Side-chain substitutions in a minibinder against a 2'-5' RNA ligase

The target is a 2'-5' RNA ligase from Cyclobacteriaceae.

Target sequence: MADLQKYFLAILPPKDFGEQVHDLKLSLKEEFGVKYALKSPAHITLKMPFLYNSNKEGRLVEALKNFNQGFSPFPLSIRGVDQFRRRVLFLSVAKQPKLFELQDGLRIFGKRGLKLNLELSDTNYHPHLTVAFQDIKKEQFDSIRSRVEKAGLEVDYKVGSYYLLKRINGLWEPQTEIFLAET

Starting binder sequence: NMEEKEKLIEEEIKEMKRYADKNQVKELVNLLKELKSNKDKKEKKEILELLTVLIMLYSIYSDGPV

Modelled complex:
């Protein structure tokens, strides 16, 4: 019998940057009461959540490792603040062609190689690092955006891997770091 | 095309009812209605972007069973 568990694929930024984002989210909670984004560590989604038989998790990881041999590490910039309408505030991710190639490849491989369901969100990809979204009051939006801008968070780094995250007891746990091909 | 994307979103919202709360689902339904009724191509693109991002975020951040 299949034991279906919930997984997703994401790039995690460098540890120090992730801690800076976490500290920003804590300050937004303290100052404005917005806290929903604290339910996950800083991440950039590559493949939105899907169900997979956890008894085959090792096979999933092996398949992803093999698929990744077609992709090399690439530079990525996270800087600047933007928004989706007045609903989601995020740190901007530079439109790096290699990021889009990786995401598109994972979408196709997920459908054809892993038989995962196709999700529209994977076919209309907008890479971003969310800092606030669910609990933003309309009257606070501009103030929260200004606070995020004032933090001035930015990083340039080389993406060499992404993570398989697994939903365990209501939390997302990085289960396996999956490396791209060596240069 | 947009009509095909609207249909896919409708199906995704139905699936989301299993783990998103009632207010989250209502928001997505209202945004889908706005997408279908909007005639401005730029506005439709912005609404589509928000819908796809919110569906993803609710899938990640929801506490519901699944």
């Amino acid at each position: 019998m299949a034991d279906l568990q919930k997984y997703f694929l994401a790039i995690l930024p460098p540890k120090d940057f992730g801690e800076q984002v976490h500290d920003l989210k804590l300050s937004l909670k303290e100052e404005f009461g917005v806290k929903y984004a604290l339910k996950s560590p800083a991440h950039i989604t590559l493949k939105m959540p899907f169900l997979y038989n956890s008894n085959k998790e090792g096979r999933l990881v092996e398949a992803l490792k093999n698929f990744n041999q077609g992709f090399s590490p690439f530079p990525l910039s996270i800087r600047g603040v933007d928004q989706f309408r007045r609903r989601v505030l995020f740190l901007s991710v530079a439109k790096q062609p290699k990021l889009f190639e990786l995401q598109d490849g994972l979408r196709i491989f997920g459908k054809r190689g892993l038989k995962l369901n196709l999700e529209l969100s994977d076919t209309n990809y907008h890479p971003h690092l969310t800092v606030a979204f669910q609990d933003i009051k309309k009257e606070q939006f501009d103030s929260i955006r200004s606070r995020v801008e004032k933090a001035g968070l930015e990083v340039d780094y080389k993406v060499g891997s992404y993570y398989l995250l697994k939903r365990i007891n209501g939390l997302w746990e990085p289960q396996t770091e999956i490396f791209l091909a060596e240069t | 095309n947009m009509e095909e994307k609207e249909k896919l979103i409708e199906e995704e919202i139905k699936e989301m009812k299993r783990y998103a709360d009632k207010n989250q689902v209502k928001e997505l339904v209202n945004l889908l209605k706005e997408l279908k009724s909007n005639k401005d191509k730029k506005e439709k693109k912005e609404i589509l972007e928000l819908l796809t991002v919110l569906i993803m975020l609710y899938s990640i951040y929801s506490d519901g069973p699944v």

All structures and binding changes described here are computed predictions, not measurements.

The first candidate carries E12D and I60M. Binder E12, in helix 1, lies against target L120 and the like-charged E119, while I60, in helix 3, packs against target F8, P49 and W172. The modelled interface deteriorates, and the starting design remains the running best. D12 hydrogen-bonds to target S121, and M60 gains H43 but stops packing on W172. Binder I9 also loses target L120, and L50 and L54 lose R87, so the cost may be spread widely.

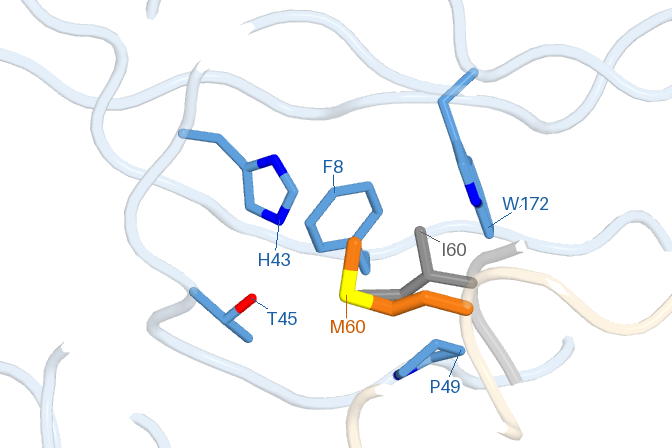
I60M with target F8, H43, T45, P49 and W172; in close-ups the old side chain is gray, the new one orange and the target's residues blue. Throughout, dashed lines are the polar contacts of just the one model drawn; some don't hold up in repeat predictions, and the text doesn't count them.

The next candidate pairs L31W with E43Q. Binder L31, in helix 2, only grazes target R85, and E43, in helix 3, has no stable partner. The pair is strongly disfavored by the calculation. Neither new residue settles against the target, but the binder shifts and its E34 loses a salt bridge to target R85. The bulky tryptophan may disturb the binder's own packing.

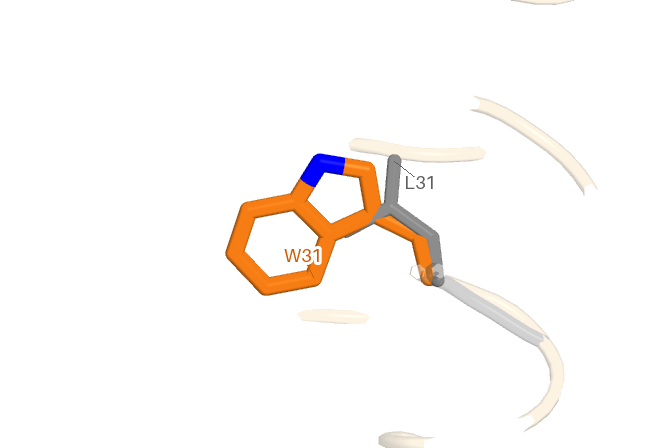
L31W, with the old binder laid onto the new pose and no target residue close enough to draw.

E27Y, E34K and D63E alter acidic binder residues that form salt bridges: E27 with target R87, E34 with R85, and the loop residue D63 with K39 and R167. This candidate is predicted to bind much more weakly, and no reliable pose emerges. Removing one acid and reversing another beside the target's arginines is a plausible cause.

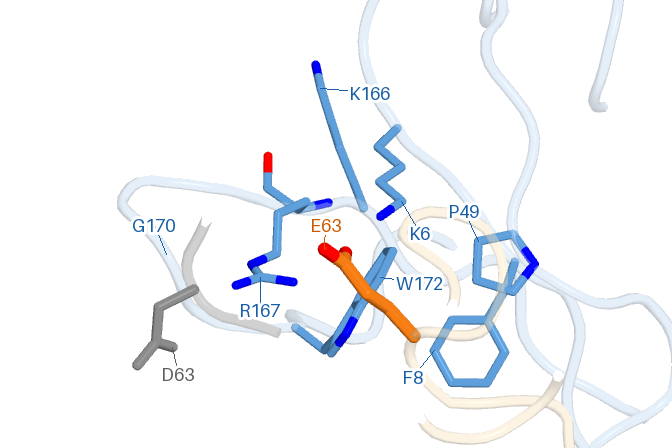
D63E laid onto the earlier design's pose, near target K6, F8 and R167.

E43W and D63Y place aromatic rings at a noncontacting binder position and at the partner of target K39 and R167. The modelled interface deteriorates sharply. The binder cannot be placed with confidence, leaving no contacts to show which substitution is responsible.

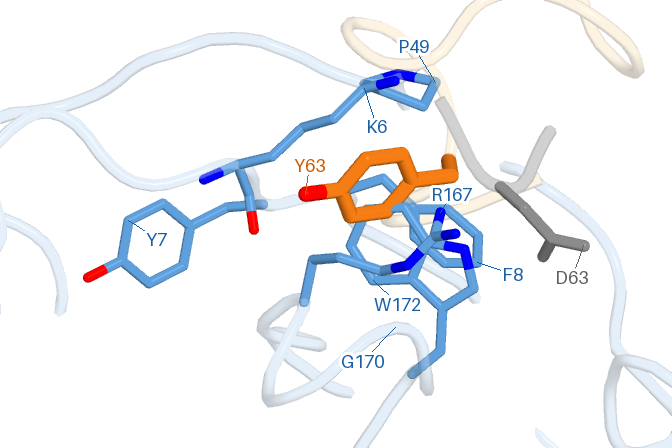
D63Y laid onto the earlier design's pose, near target F8, R167 and W172.

Still working from the starting design, the next candidate combines K5Y, E12N and E49T. Binder K5 brushes target L120, E12 sits by E119 and L120, and E49, in helix 3, rests on H126. The modelled interface improves, and this becomes the running best. Y5 packs against target T123 and N124 and hydrogen-bonds to the T123 backbone. T49 adds packing on target F84 and a hydrogen bond to H126, while N12 makes only light contact. The added packing may explain the gain, though no substitution is tested alone.

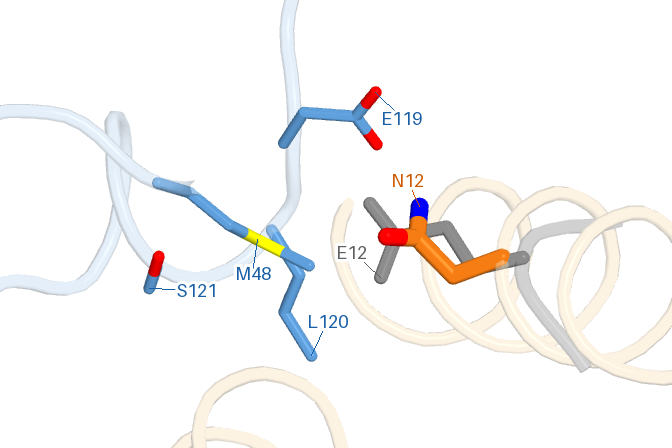
E12N with target M48, E119, L120 and S121.

M56Q and I60E make helix 3 more polar. Binder M56 packs on target T45 and S121, and I60 on F8, P49 and W172. The pair is predicted to be beneficial and is carried into a new running best. Q56 hydrogen-bonds to target T45, and E60 to both H43 and T45. Polar side chains probably suit this patch because the histidine and threonine offer partners that the earlier hydrophobic side chains could not use.

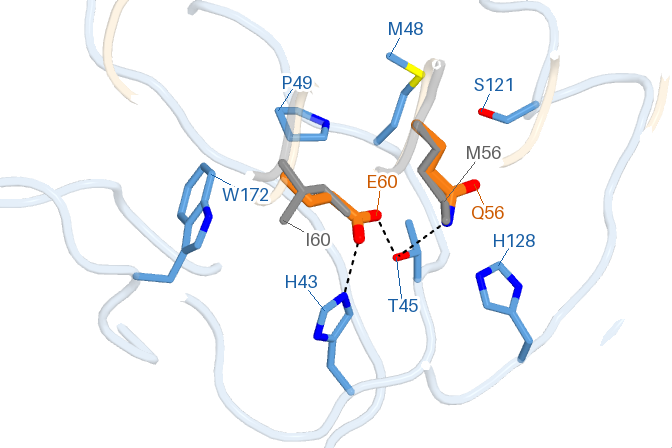
I60E and M56Q with target H43, T45, M48, P49 and W172.

Q24Y, E34W and L54D come next. Binder Q24, in helix 2, hydrogen-bonds to target Y36 and touches Q134, E34 pairs with R85, and L54, in helix 3, packs on R87. The set is predicted to impair binding severely and yields no dependable pose. An aspartate near an arginine might seem attractive, but it cannot replace leucine's nonpolar packing and is a poor helix former. The other substitutions could matter just as much.

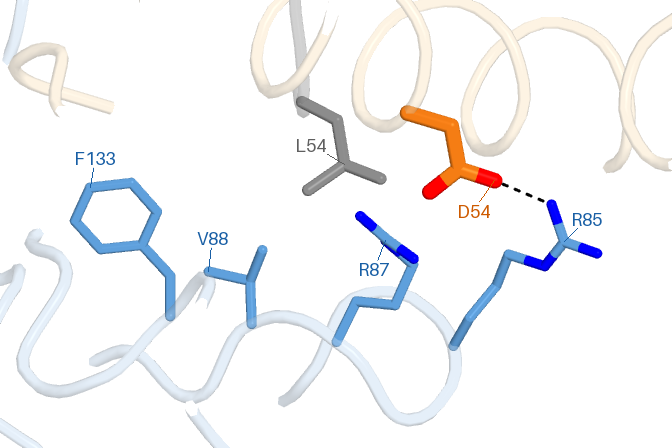
L54D with target R85, R87, V88 and F133.

E34D shortens the binder's partner for target R85, and Y61V replaces a ring at the end of helix 3 that touches target Y36, A37, K39, S40, H43 and F133. The candidate is predicted to bind more weakly. D34 loses the salt bridge, and V61 keeps packing only on target Y36, K39 and F133. Both side chains appear too short to do their predecessors' work.

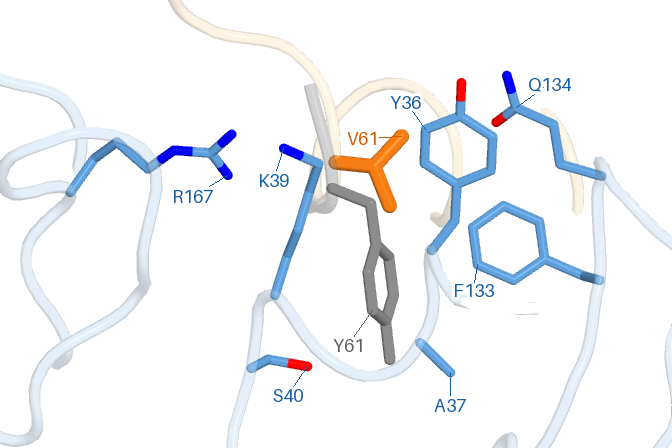
Y61V with target Y36, A37, K39, S40 and F133.

Another candidate combines Y58E, E60K and G64M. Binder Y58 packs on target F133 and hydrogen-bonds to R87 and Q134, E60 bonds to H43 and T45, and the loop residue G64 skims K6. The calculation strongly disfavors it. In a shifted pose, E58 pairs with target R87 while binder E27 loses that partner, M64 reaches target P49 and E119, and K60 has no lasting contact. The new contacts apparently cannot make up for the loss of anchoring at positions 58 and 60.

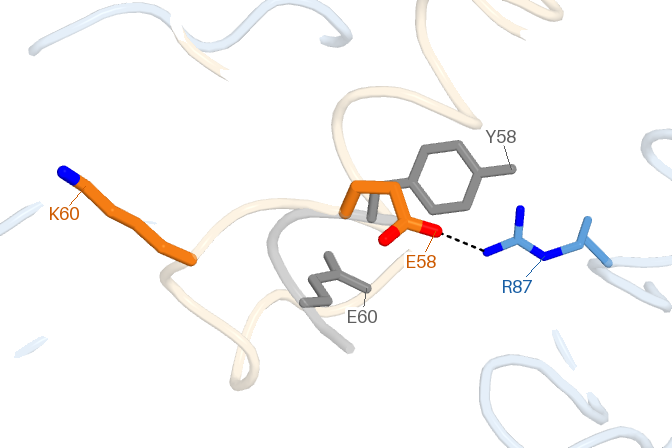
E60K and Y58E with target R87, the old binder laid onto the new pose.

L8Y, V53I and V66S alter hydrophobic binder residues: L8 touches target L120, V53 touches F84 and H128, and the terminal V66 touches K6 and L51. Together they are predicted to be deleterious. Y8 and I53 keep the same partners despite their added bulk, whereas S66 leaves the target. Lost packing at the tail may contribute.

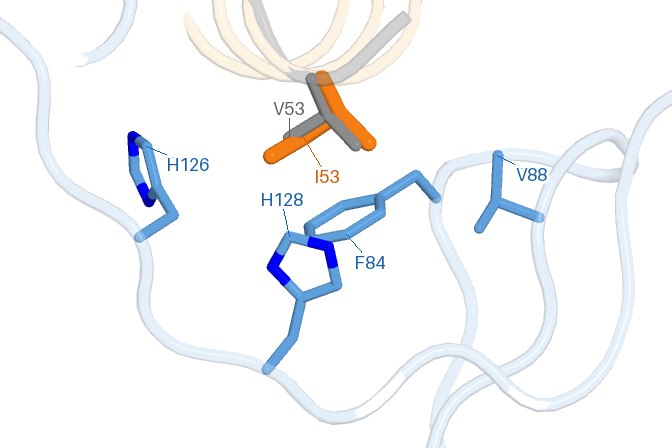
V53I with target F84, V88, H126 and H128.

T49F, T52Q and V66A follow. Binder T49 contacts target F84 and H126, T52 lies against L120, S121 and N124, and V66 against K6 and L51. The modelled interface deteriorates greatly. F49 cannot keep the hydrogen bond to target H126, Q52 adds one to the N124 backbone, and A66 loses contact. Binder E60 also packs less against target H43 and T45. Larger side chains may unseat helix 3, although the contacts do not fully explain so large a decline.

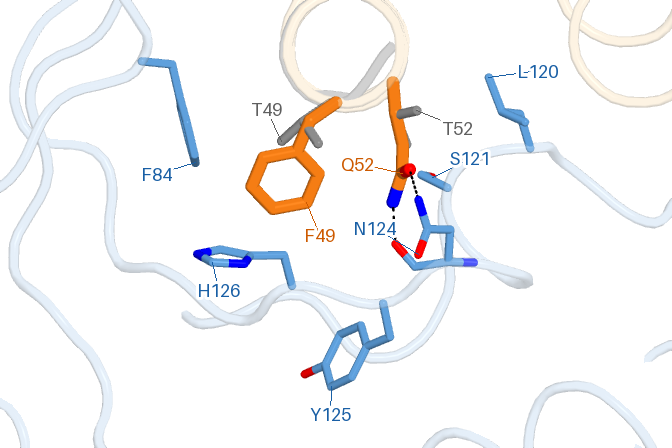
T52Q and T49F with target F84, L120, S121, N124 and H126.

T49E and E60I restore starting residues, accompanied by I55M. Binder T49 hydrogen-bonds to target H126, E60 to H43 and T45, and I55 lightly touches M48. The combination is predicted to be neutral, so the running best stands. Those hydrogen bonds disappear, but I60 packs on target W172 again, binder N12 bonds to the backbone of target L118 and L120, and M55 stays peripheral. Gains seem to offset losses, suggesting that neither T49 nor E60 is indispensable.

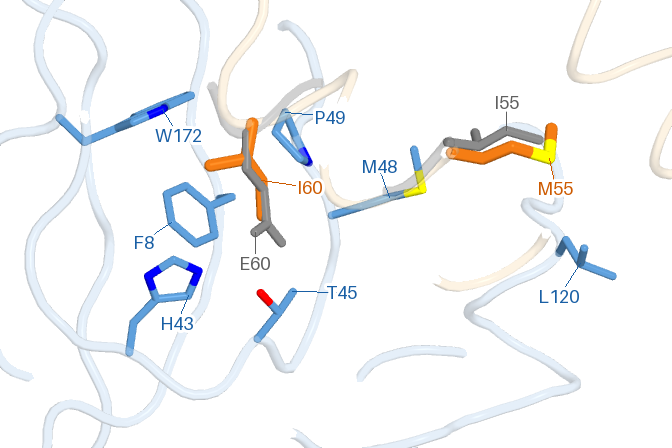
E60I and I55M with target F8, H43, T45, M48 and W172.

The next candidate carries I9A, N12D and D63P. Binder I9 packs on target L120, N12 grazes E119 and L120, and D63 forms a salt bridge with R167. It is favored by the calculation and becomes the running best. A9 and P63 make only faint contacts, while D12 hydrogen-bonds to the backbone of target L120 despite the nearby E119. Binder L8 gains target L118 and T123, so helix 1 may sit more snugly, and proline may stiffen the tail. The salt bridge at position 63 is evidently dispensable here, and the earlier setback involving D12 need not have come from that residue.

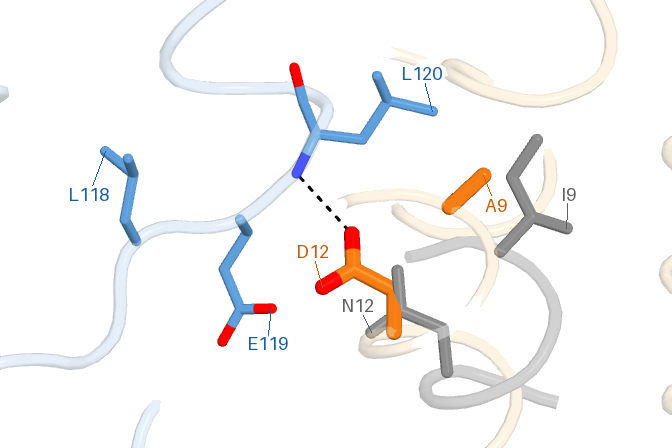
N12D and I9A with target L118, E119 and L120.

E6K reverses a charge in helix 1 that has no steady target contact, and S62N alters a loop residue that brushes target K6 and R167. Predicted binding is essentially unchanged, and neither is kept. The new lysine stays clear of the target, and N62 gains only a backbone hydrogen bond to target R167, consistent with peripheral positions.

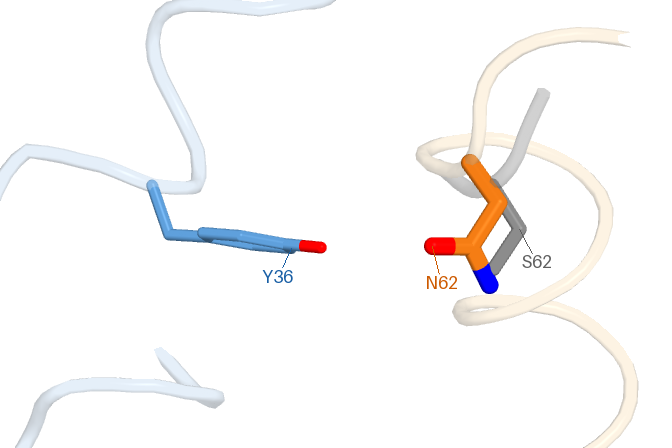
S62N with target Y36.

S62N appears again with E11K and Y58F. Binder S62 lies loosely by target K6 and R167, E11 has no regular partner, and Y58 packs on F133 while hydrogen-bonding to R87 and Q134. The set is predicted to be neutral and is not adopted. K11 and N62 touch the target only lightly. F58 loses the hydrogen bonds but stays on target F133, suggesting that the ring matters more than its hydroxyl.

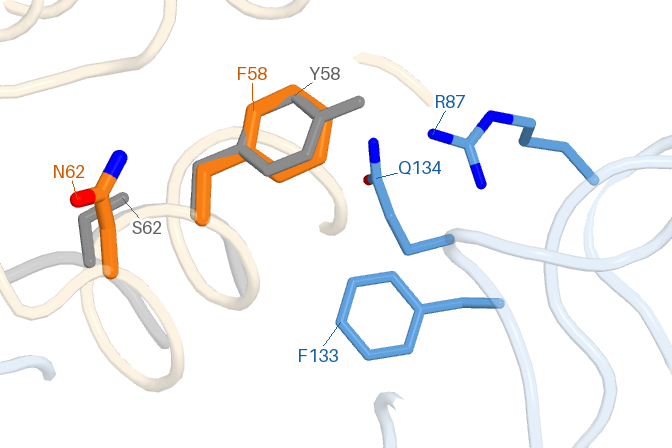
Y58F and S62N with target R87, F133 and Q134.

The best design overall carries K5Y, I9A, E12D, E49T, M56Q, I60E and D63P. It has a confidently modelled interface and is predicted to bind much more tightly than the starting design.

Final binder sequence: NMEEYEKLAEEDIKEMKRYADKNQVKELVNLLKELKSNKDKKEKKEILTLLTVLIQLYSEYSPGPV

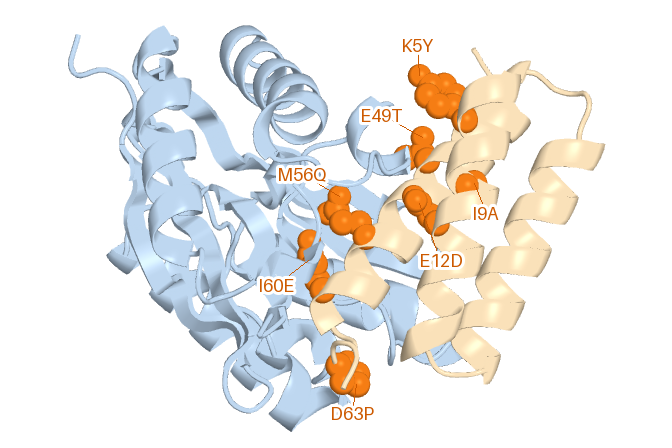
The final complex, with the target pale blue, the binder pale orange and side chains that differ from the start as orange spheres.

Although substitutions were always tested in groups, the predictions favor an interface carried by helix 3. It presents compact side chains at 49, 52 and 53 toward target F84, H126, N124 and H128, leucines at 50, 54 and 57 against R87, V88 and F133, and aromatic rings at 58 and 61 near F133. Hydrogen-bonding Q56 and E60 suit target T45 and H43, though isoleucine can also serve at 60. Helix 1 contributes Y5 and L8 against target L120 and T123, and helix 2 supplies glutamates at 27 and 34 for R87 and R85.

The calculation disfavors candidates that replace those glutamates, put lysine at 60, remove the rings at 58 or 61, enlarge positions 49 and 52 together, or trade V66 for a smaller residue. Binder positions 6, 11 and 62 appear more tolerant.